Q: How does a nanobody grip a largely helical surface where aromatic and aliphatic side chains lie among amides and acids? It has to cover the greasy parts without stranding the polar ones. That is the problem at this site on a putative quinol monooxygenase from Shimia.

The target sequence: MRETVVVSFSTDERDADHVASALKTLAARARNMPGCVSYAATTVEDDPSEFHIRQKWDNATSWTEYLNSEAHFDFQIAVFGMLSDLTISKQAPLRSSRTLCLALAS

The starting nanobody: EVQLVESGGGVVQPGGSLRLSCVASRIDISNTNMAWYRQTPGNQRDWLATISSRGRTAYADSVKGRFTVSRDNAKNTVYLQMNSLRPEDTALYYCRDLNFGYWGQGTLVTVSS

Co-folded model of the target and the binder:
Amino acid sequence: MRETVVVSFSTDERDADHVASALKTLAARARNMPGCVSYAATTVEDDPSEFHIRQKWDNATSWTEYLNSEAHFDFQIAVFGMLSDLTISKQAPLRSSRTLCLALAS
Amino acid sequence: EVQLVESGGGVVQPGGSLRLSCVASRIDISNTNMAWYRQTPGNQRDWLATISSRGRTAYADSVKGRFTVSRDNAKNTVYLQMNSLRPEDTALYYCRDLNFGYWGQGTLVTVSS
């Protein structure tokens, strides 16, 4: 089952350019990993120190291998101590209305 | 609930050694990068050492050569071996799960003559 993961965090303004640069490197490496469907890193409009990383992986195993990867470790070292308010959200598609439609039709 | 619990802190003389432990529950650290931090009153937490899920390590310059991070995945535990302790190492020591951002509650290390 595909995994959609959104990672969010903020930085001190003085660290924002460094973190953005490190994140560009991570994103490029992650996109080349087995099972990566998509990997997009963005900042909040009007707040370049707040970051969102939207990721899609073929399955949970591929996402776990990414977490264990040298690319992920290198990023964590590059930004040590600079990230705050870290959240990780697994996303689900909106529930299929097929089951609801069948219930309403019956 | 995920918990990280540090232990092994205490009072030690300059030049002494301590080994800190961080035991994780409800999270399998064998697939997680882990780190040690410390904090003095009125200051932000300072990064000290990181150990990857595969055992690769990195250290802050201030502790390189004196501190060694290690892991025992069978015990779901990370260690910080601290040698040649100095009064400047007096702090509250935390472990952290870097992949998911969990923190421990900290263990106090006091280095005093």

A: The structures here are computed rather than measured, so every effect on binding is a prediction. Numbering runs sequentially along each chain and follows no antibody scheme. Each trial is made on, and compared with, the best design so far, called the baseline.

Q: The first trial pairs N33G with S52R. In the binder, CDR1's N33 hydrogen-bonds to target Q76, and CDR2's S52 rests against target F73. What happens?

A: Predicted binding is greatly reduced, and no reliable pose emerges. Glycine cannot make the side-chain hydrogen bond, and arginine may crowd the ring, but the effects cannot be separated.

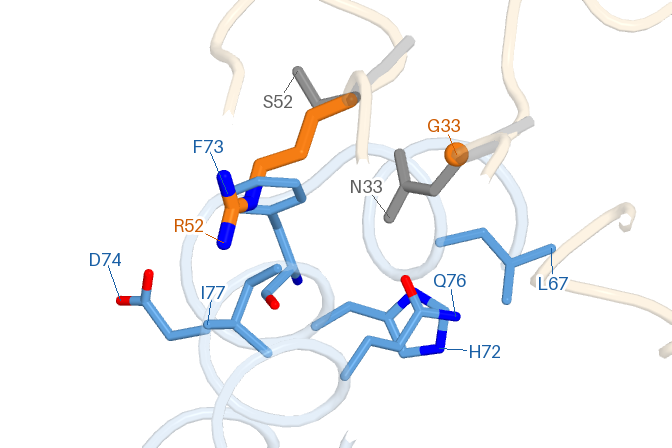
S52R and N33G overlaid on the baseline pose near target F73 and Q76, with old side chains gray, new ones orange and target residues blue. In every panel, a dashed line is a polar contact in that particular model; the description keeps to bonds found in a majority of the models.

Q: Binder R56, in CDR2, forms salt bridges with target E70 and D74 and lies against F73. What does R56N do?

A: The modelled interaction gets much weaker, leaving the binder's placement uncertain. Asparagine is short and neutral, so it probably cannot replace arginine's pairing with the acids.

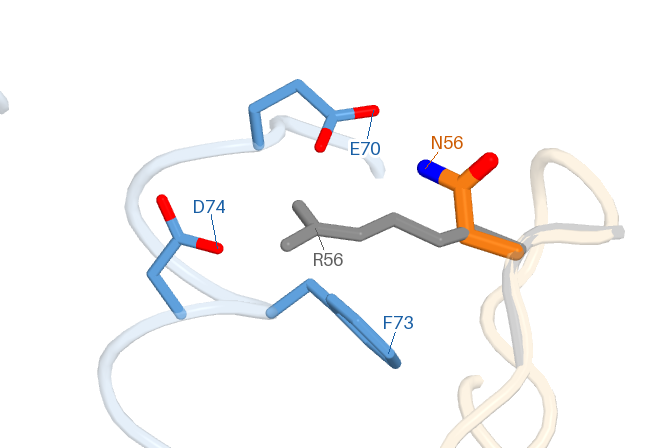
R56N superimposed on the baseline pose beside target E70, F73 and D74.

Q: What about R54S with F100M? Binder R54, in CDR2, forms a salt bridge with target E65, while F100, in CDR3, contacts target W63 and L67.

A: This is a poorer predicted binder, with no dependable pose. Losing the charge pair, the aromatic ring or both could account for it.

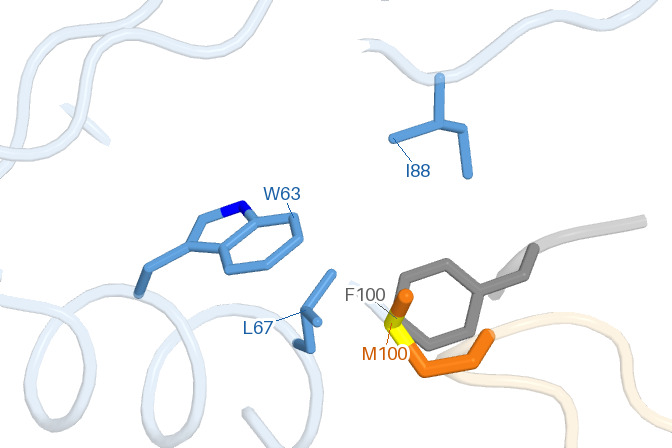
F100M beside target W63, L67 and I88.

Q: Binder T32, in CDR1, only grazes target N68. How does T32S fare?

A: Predicted binding is essentially unchanged. Serine grazes the same residue, suggesting that threonine's methyl group adds little here. The starting design remains the baseline.

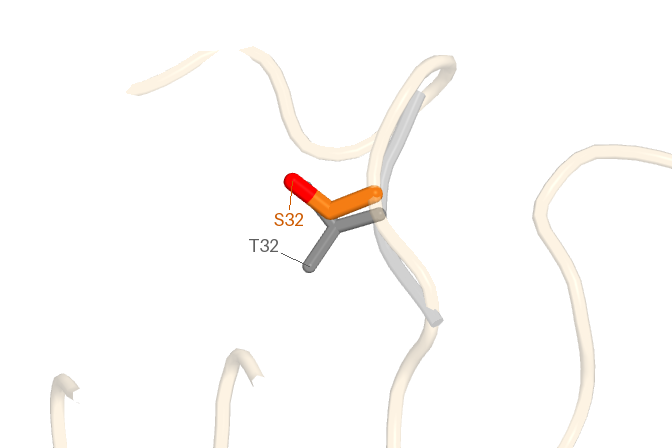
T32S, with no target residue close enough to be drawn.

Q: Binder A58, in CDR2, sits against target I77. What comes of A58V?

A: The modelled interaction gets stronger, and A58V joins the baseline. Valine reaches target F73 as well as I77, and binder N33 also gains contact with F73. The branched hydrocarbon probably covers this hydrophobic patch more fully than alanine's methyl can.

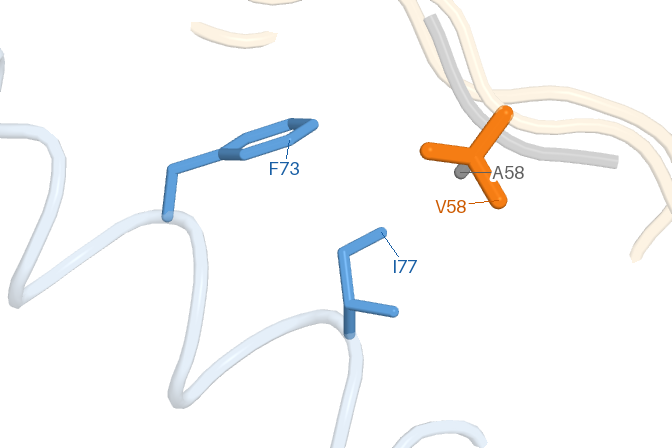
A58V next to target F73 and I77.

Q: In CDR3, binder N99 hydrogen-bonds to target Q76. And if the mutation is N99S?

A: The predicted effect is strongly negative, and no trustworthy pose results. Serine can hydrogen-bond too, but its shorter side chain may fail to reach the glutamine.

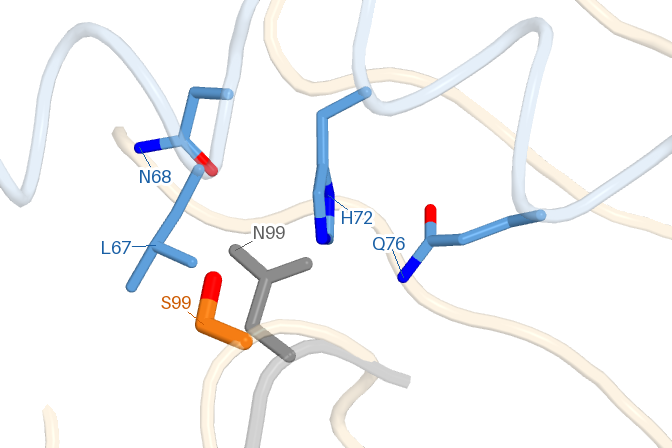
N99S among target L67, N68, H72 and Q76.

Q: What does S52L do to the binder serine's contact with target F73?

A: The variant is predicted to bind far worse, and its contacts are uncertain. Leucine usually suits an aromatic neighbor, so the likely trouble is lack of room.

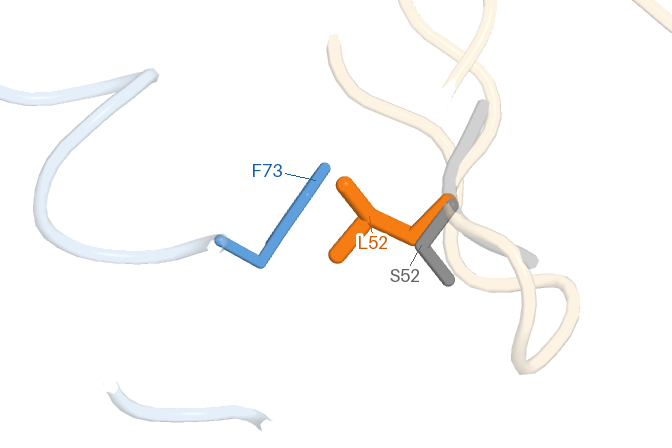
S52L laid onto the baseline pose by target F73.

Q: With A58V in place, binder T32 still only brushes target N68. What does T32S do on this baseline?

A: Predicted binding is improved, so T32S is carried forward. Serine makes no consistent target contact, and the contacts explain neither the gain nor why the same mutation is neutral on the starting design.

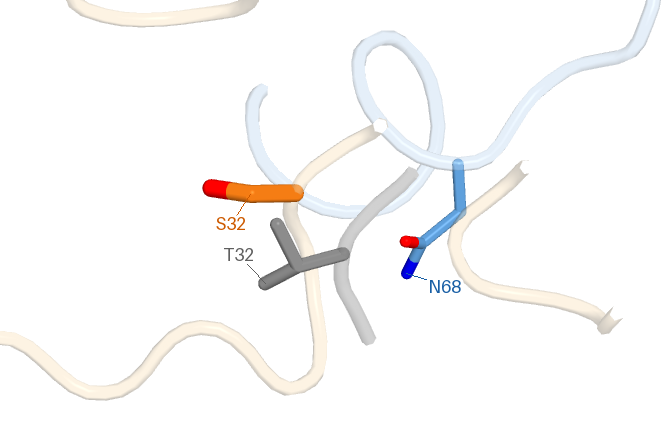
T32S near target N68.

Q: And R56N on the updated baseline, where the binder's arginine still meets target E70, D74 and F73?

A: Again it is a much poorer predicted binder, without a settled pose. The repeat suggests that the retained mutations do not compensate for losing the salt bridges.

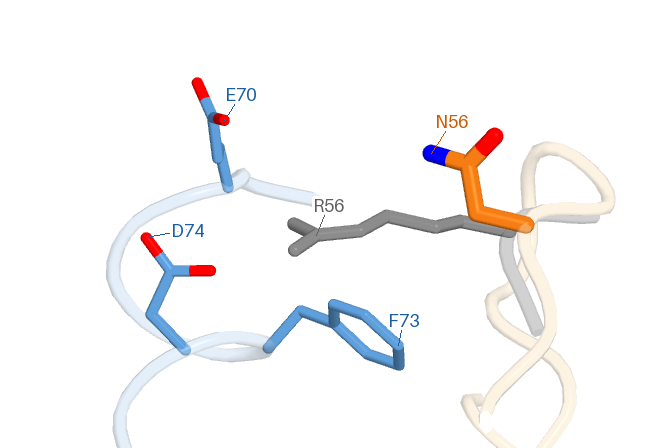
R56N alongside target E70, F73 and D74.

Q: S52K puts lysine where the binder's serine meets target F73. What is the prediction?

A: Predicted binding is sharply reduced, with no convincing placement. Although target acids lie nearby, lysine fares like leucine, which points to size as the shared problem.

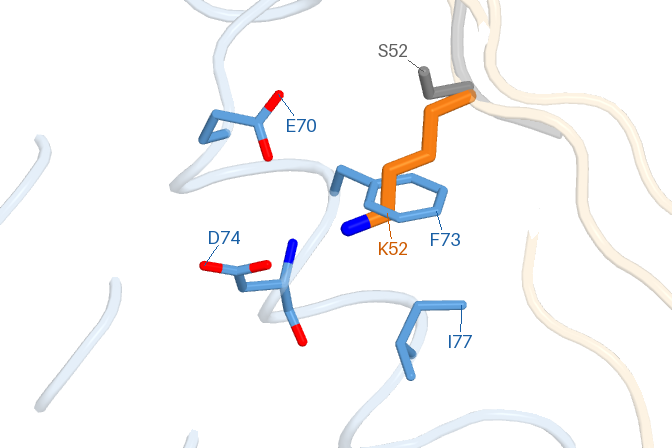
S52K overlaid on the baseline pose near target E70, F73, D74 and I77.

Q: Binder N31, in CDR1, contacts target T64 and N68 and hydrogen-bonds to the latter. Binder R54 now leans on N68 too. What about N31I with R54S?

A: Together they have a large negative predicted effect, and the pose is unresolved. Isoleucine has no amide for hydrogen bonding, and serine lacks arginine's reach and charge. Either could be responsible.

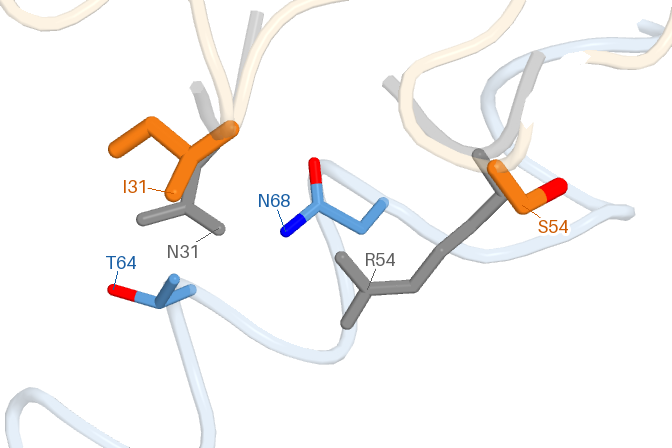
N31I and R54S with target T64 and N68.

Q: How does R56H compare with the binder arginine that engages target E70, D74 and F73?

A: It is predicted to bind much worse and yields no reliable arrangement. Histidine could lie against a phenyl ring, but it is shorter and mostly uncharged at neutral pH, so it probably serves the acids poorly.

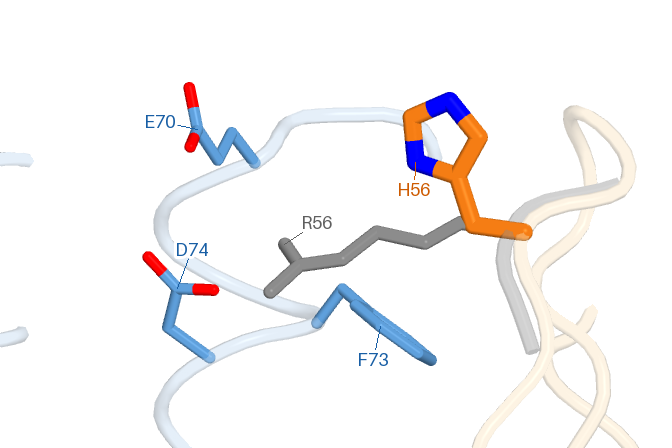
R56H near target E70, F73 and D74.

Q: Binder G101, in CDR3, makes only glancing contact with target L86. What follows from G101N?

A: Predicted binding stays about the same. Asparagine settles against L86, and the binder's framework Y37 gains contact with target F80. The added contact brings no evident benefit, perhaps because burying an amide has its own cost. The baseline keeps glycine.

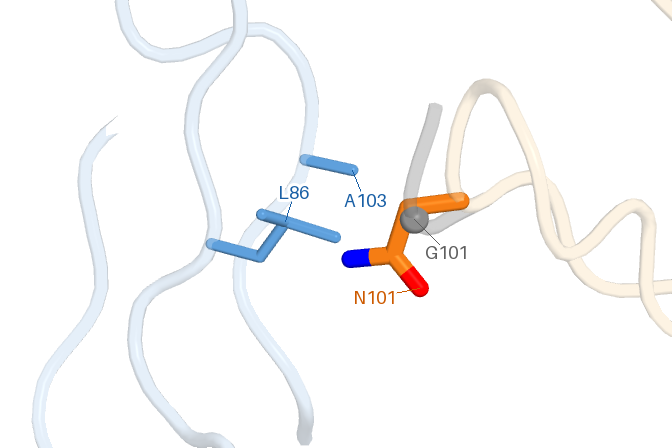
G101N beside target L86 and A103.

Q: Binder N33 now touches target F73 and Q76, hydrogen-bonding to the glutamine. What does N33Y do?

A: The modelled interaction gets far weaker, with no clear pose. Tyrosine is probably too bulky for this spot and unable to reproduce the amide's bonding geometry.

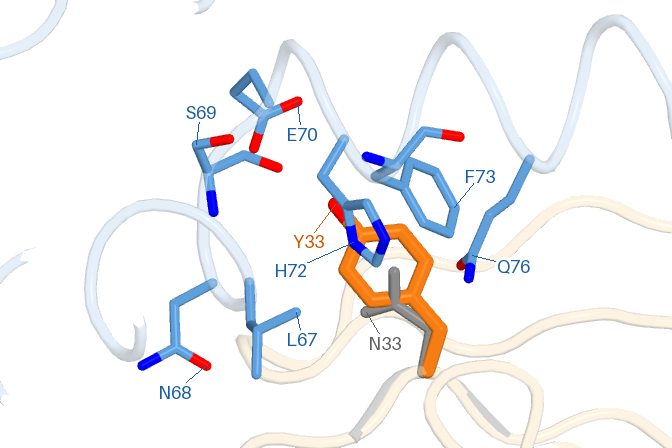
N33Y superimposed on the baseline pose, with target residues including H72, F73 and Q76.

Q: Binder S30, in CDR1, skims target N68, and binder S52 lies against target F73. What about S30T with S52G?

A: This is a better predicted binder, and both mutations enter the baseline. T30 still only skims N68, G52 scarcely meets F73, and binder N33 loses its contact with that ring. Glycine may relieve crowding or let CDR2 adjust, which would fit the poor results with larger residues there. Neither mutation is tested alone, however, so neither can take the credit.

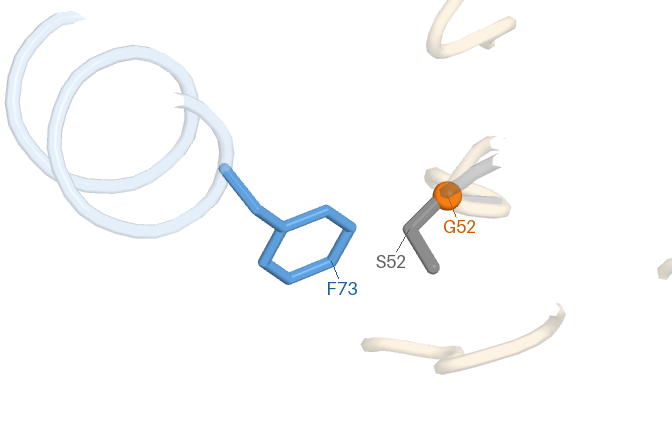
S52G next to target F73.

Q: R56E places an acid where the binder's arginine pairs with target E70 and D74 and touches F73. How does it fare?

A: The predicted effect is strongly negative, and the binder has no dependable placement. A carboxylate would probably repel the target acids. Like asparagine and histidine, it also fails to supply a long, positively charged side chain.

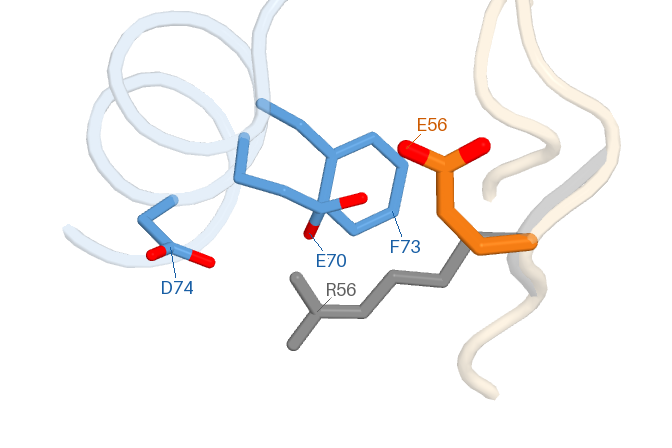
R56E laid onto the baseline pose beside target E70, F73 and D74.

Q: In CDR3, binder L98 rests on target Q76 and hydrogen-bonds to it through the backbone. What happens with L98R?

A: Predicted binding is greatly reduced, and no firm pose appears. Arginine could in principle keep a backbone bond, so the trouble may be a long, charged side chain near hydrophobic target residues such as F80 and L83.

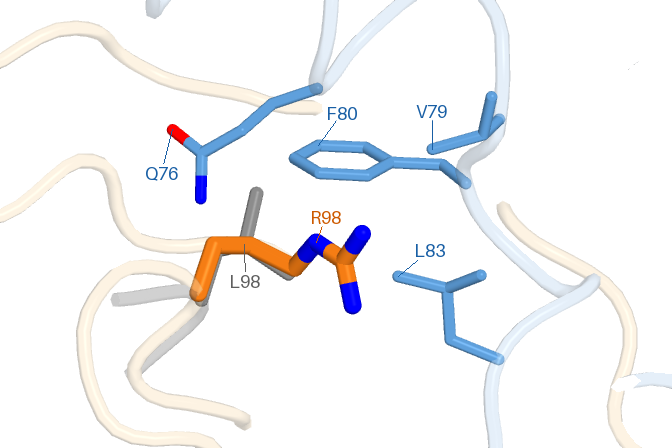
L98R among target Q76, V79, F80 and L83.

Q: Binder N31 and CDR2's S53 both hydrogen-bond to target N68, and N31 also touches target T64. What do N31I and S53Y do together?

A: The variant is a far poorer predicted binder, with an uncertain pose. Both mutations plausibly disturb the hydrogen bonding around N68. N31I also appears in an earlier unfavorable pair, but its own share remains unknown.

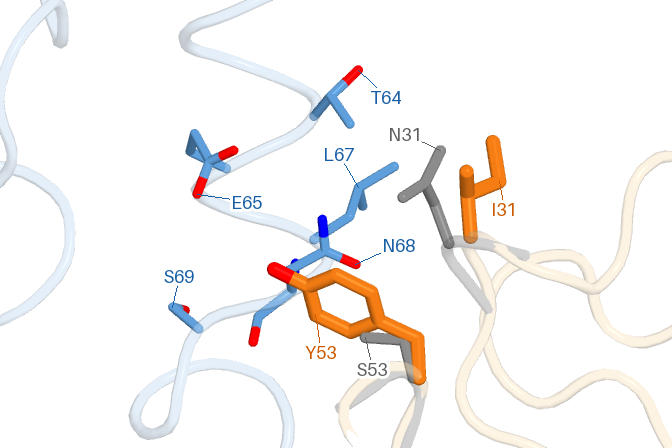
N31I and S53Y overlaid on the baseline pose near target T64, E65 and N68.

Q: What about L98W with N99P? Both original binder residues hydrogen-bond to target Q76, and L98 also lies against it.

A: The modelled interaction gets much weaker. Tryptophan spreads across target H72, F75, Q76, L83 and L86, proline meets target L67 and I88, and binder Y37 reaches target F80. Yet neither mutated position keeps its hydrogen bond to Q76. Broader packing apparently cannot make up for that, and proline may also distort the loop, though the mutations' separate roles are unknown.

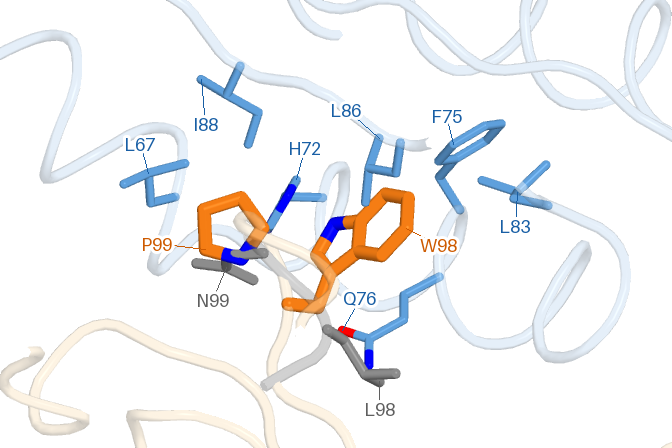
L98W and N99P with target L67, H72, F75, Q76, L83, L86 and I88.

Q: Which design comes out best overall?

A: The one carrying S30T, T32S, S52G and A58V. It is predicted to bind far better than the starting nanobody, and its interface is modelled with confidence.

Its sequence: EVQLVESGGGVVQPGGSLRLSCVASRIDITNSNMAWYRQTPGNQRDWLATIGSRGRTVYADSVKGRFTVSRDNAKNTVYLQMNSLRPEDTALYYCRDLNFGYWGQGTLVTVSS

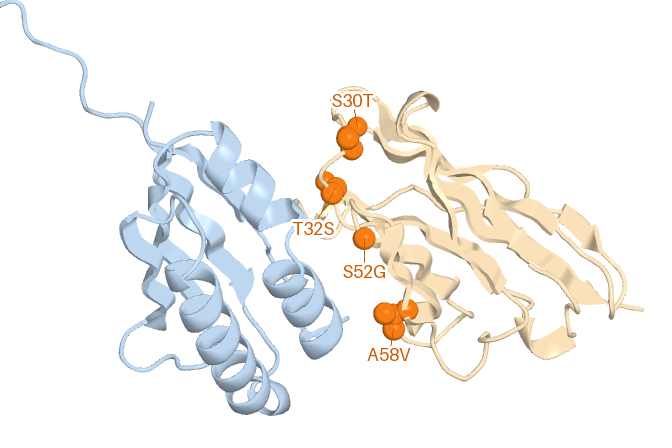
The whole final complex, with the target pale blue, the binder pale orange and the side chains that differ from the start as orange spheres.

Q: So what does this target want from a binder?

A: The predictions favor arginine at binder position 56, pairing with target E70 and D74 while lying against F73. Beside it, they favor compact branched side chains, binder T50 and V58, over target F73 and I77. Binder position 52 appears to need a very small residue, glycine or serine.

They also favor keeping partners for the target's amides: binder N31 and S53 for target N68, and binder N33, N99 and the L98 backbone for target Q76. Around these, binder R54 pairs with target E65, framework W47 covers target F80, and binder F100 meets target W63 and I88, although no trial isolates those contributions.

The changes to avoid, on these predictions, are removing the positive charge at binder position 56, adding bulk at 33 or 52, putting arginine at 98, shortening N99, and trading hydrogen bonds for a larger hydrophobic footprint. The predicted gains come from small changes in side-chain size that leave the polar contacts intact.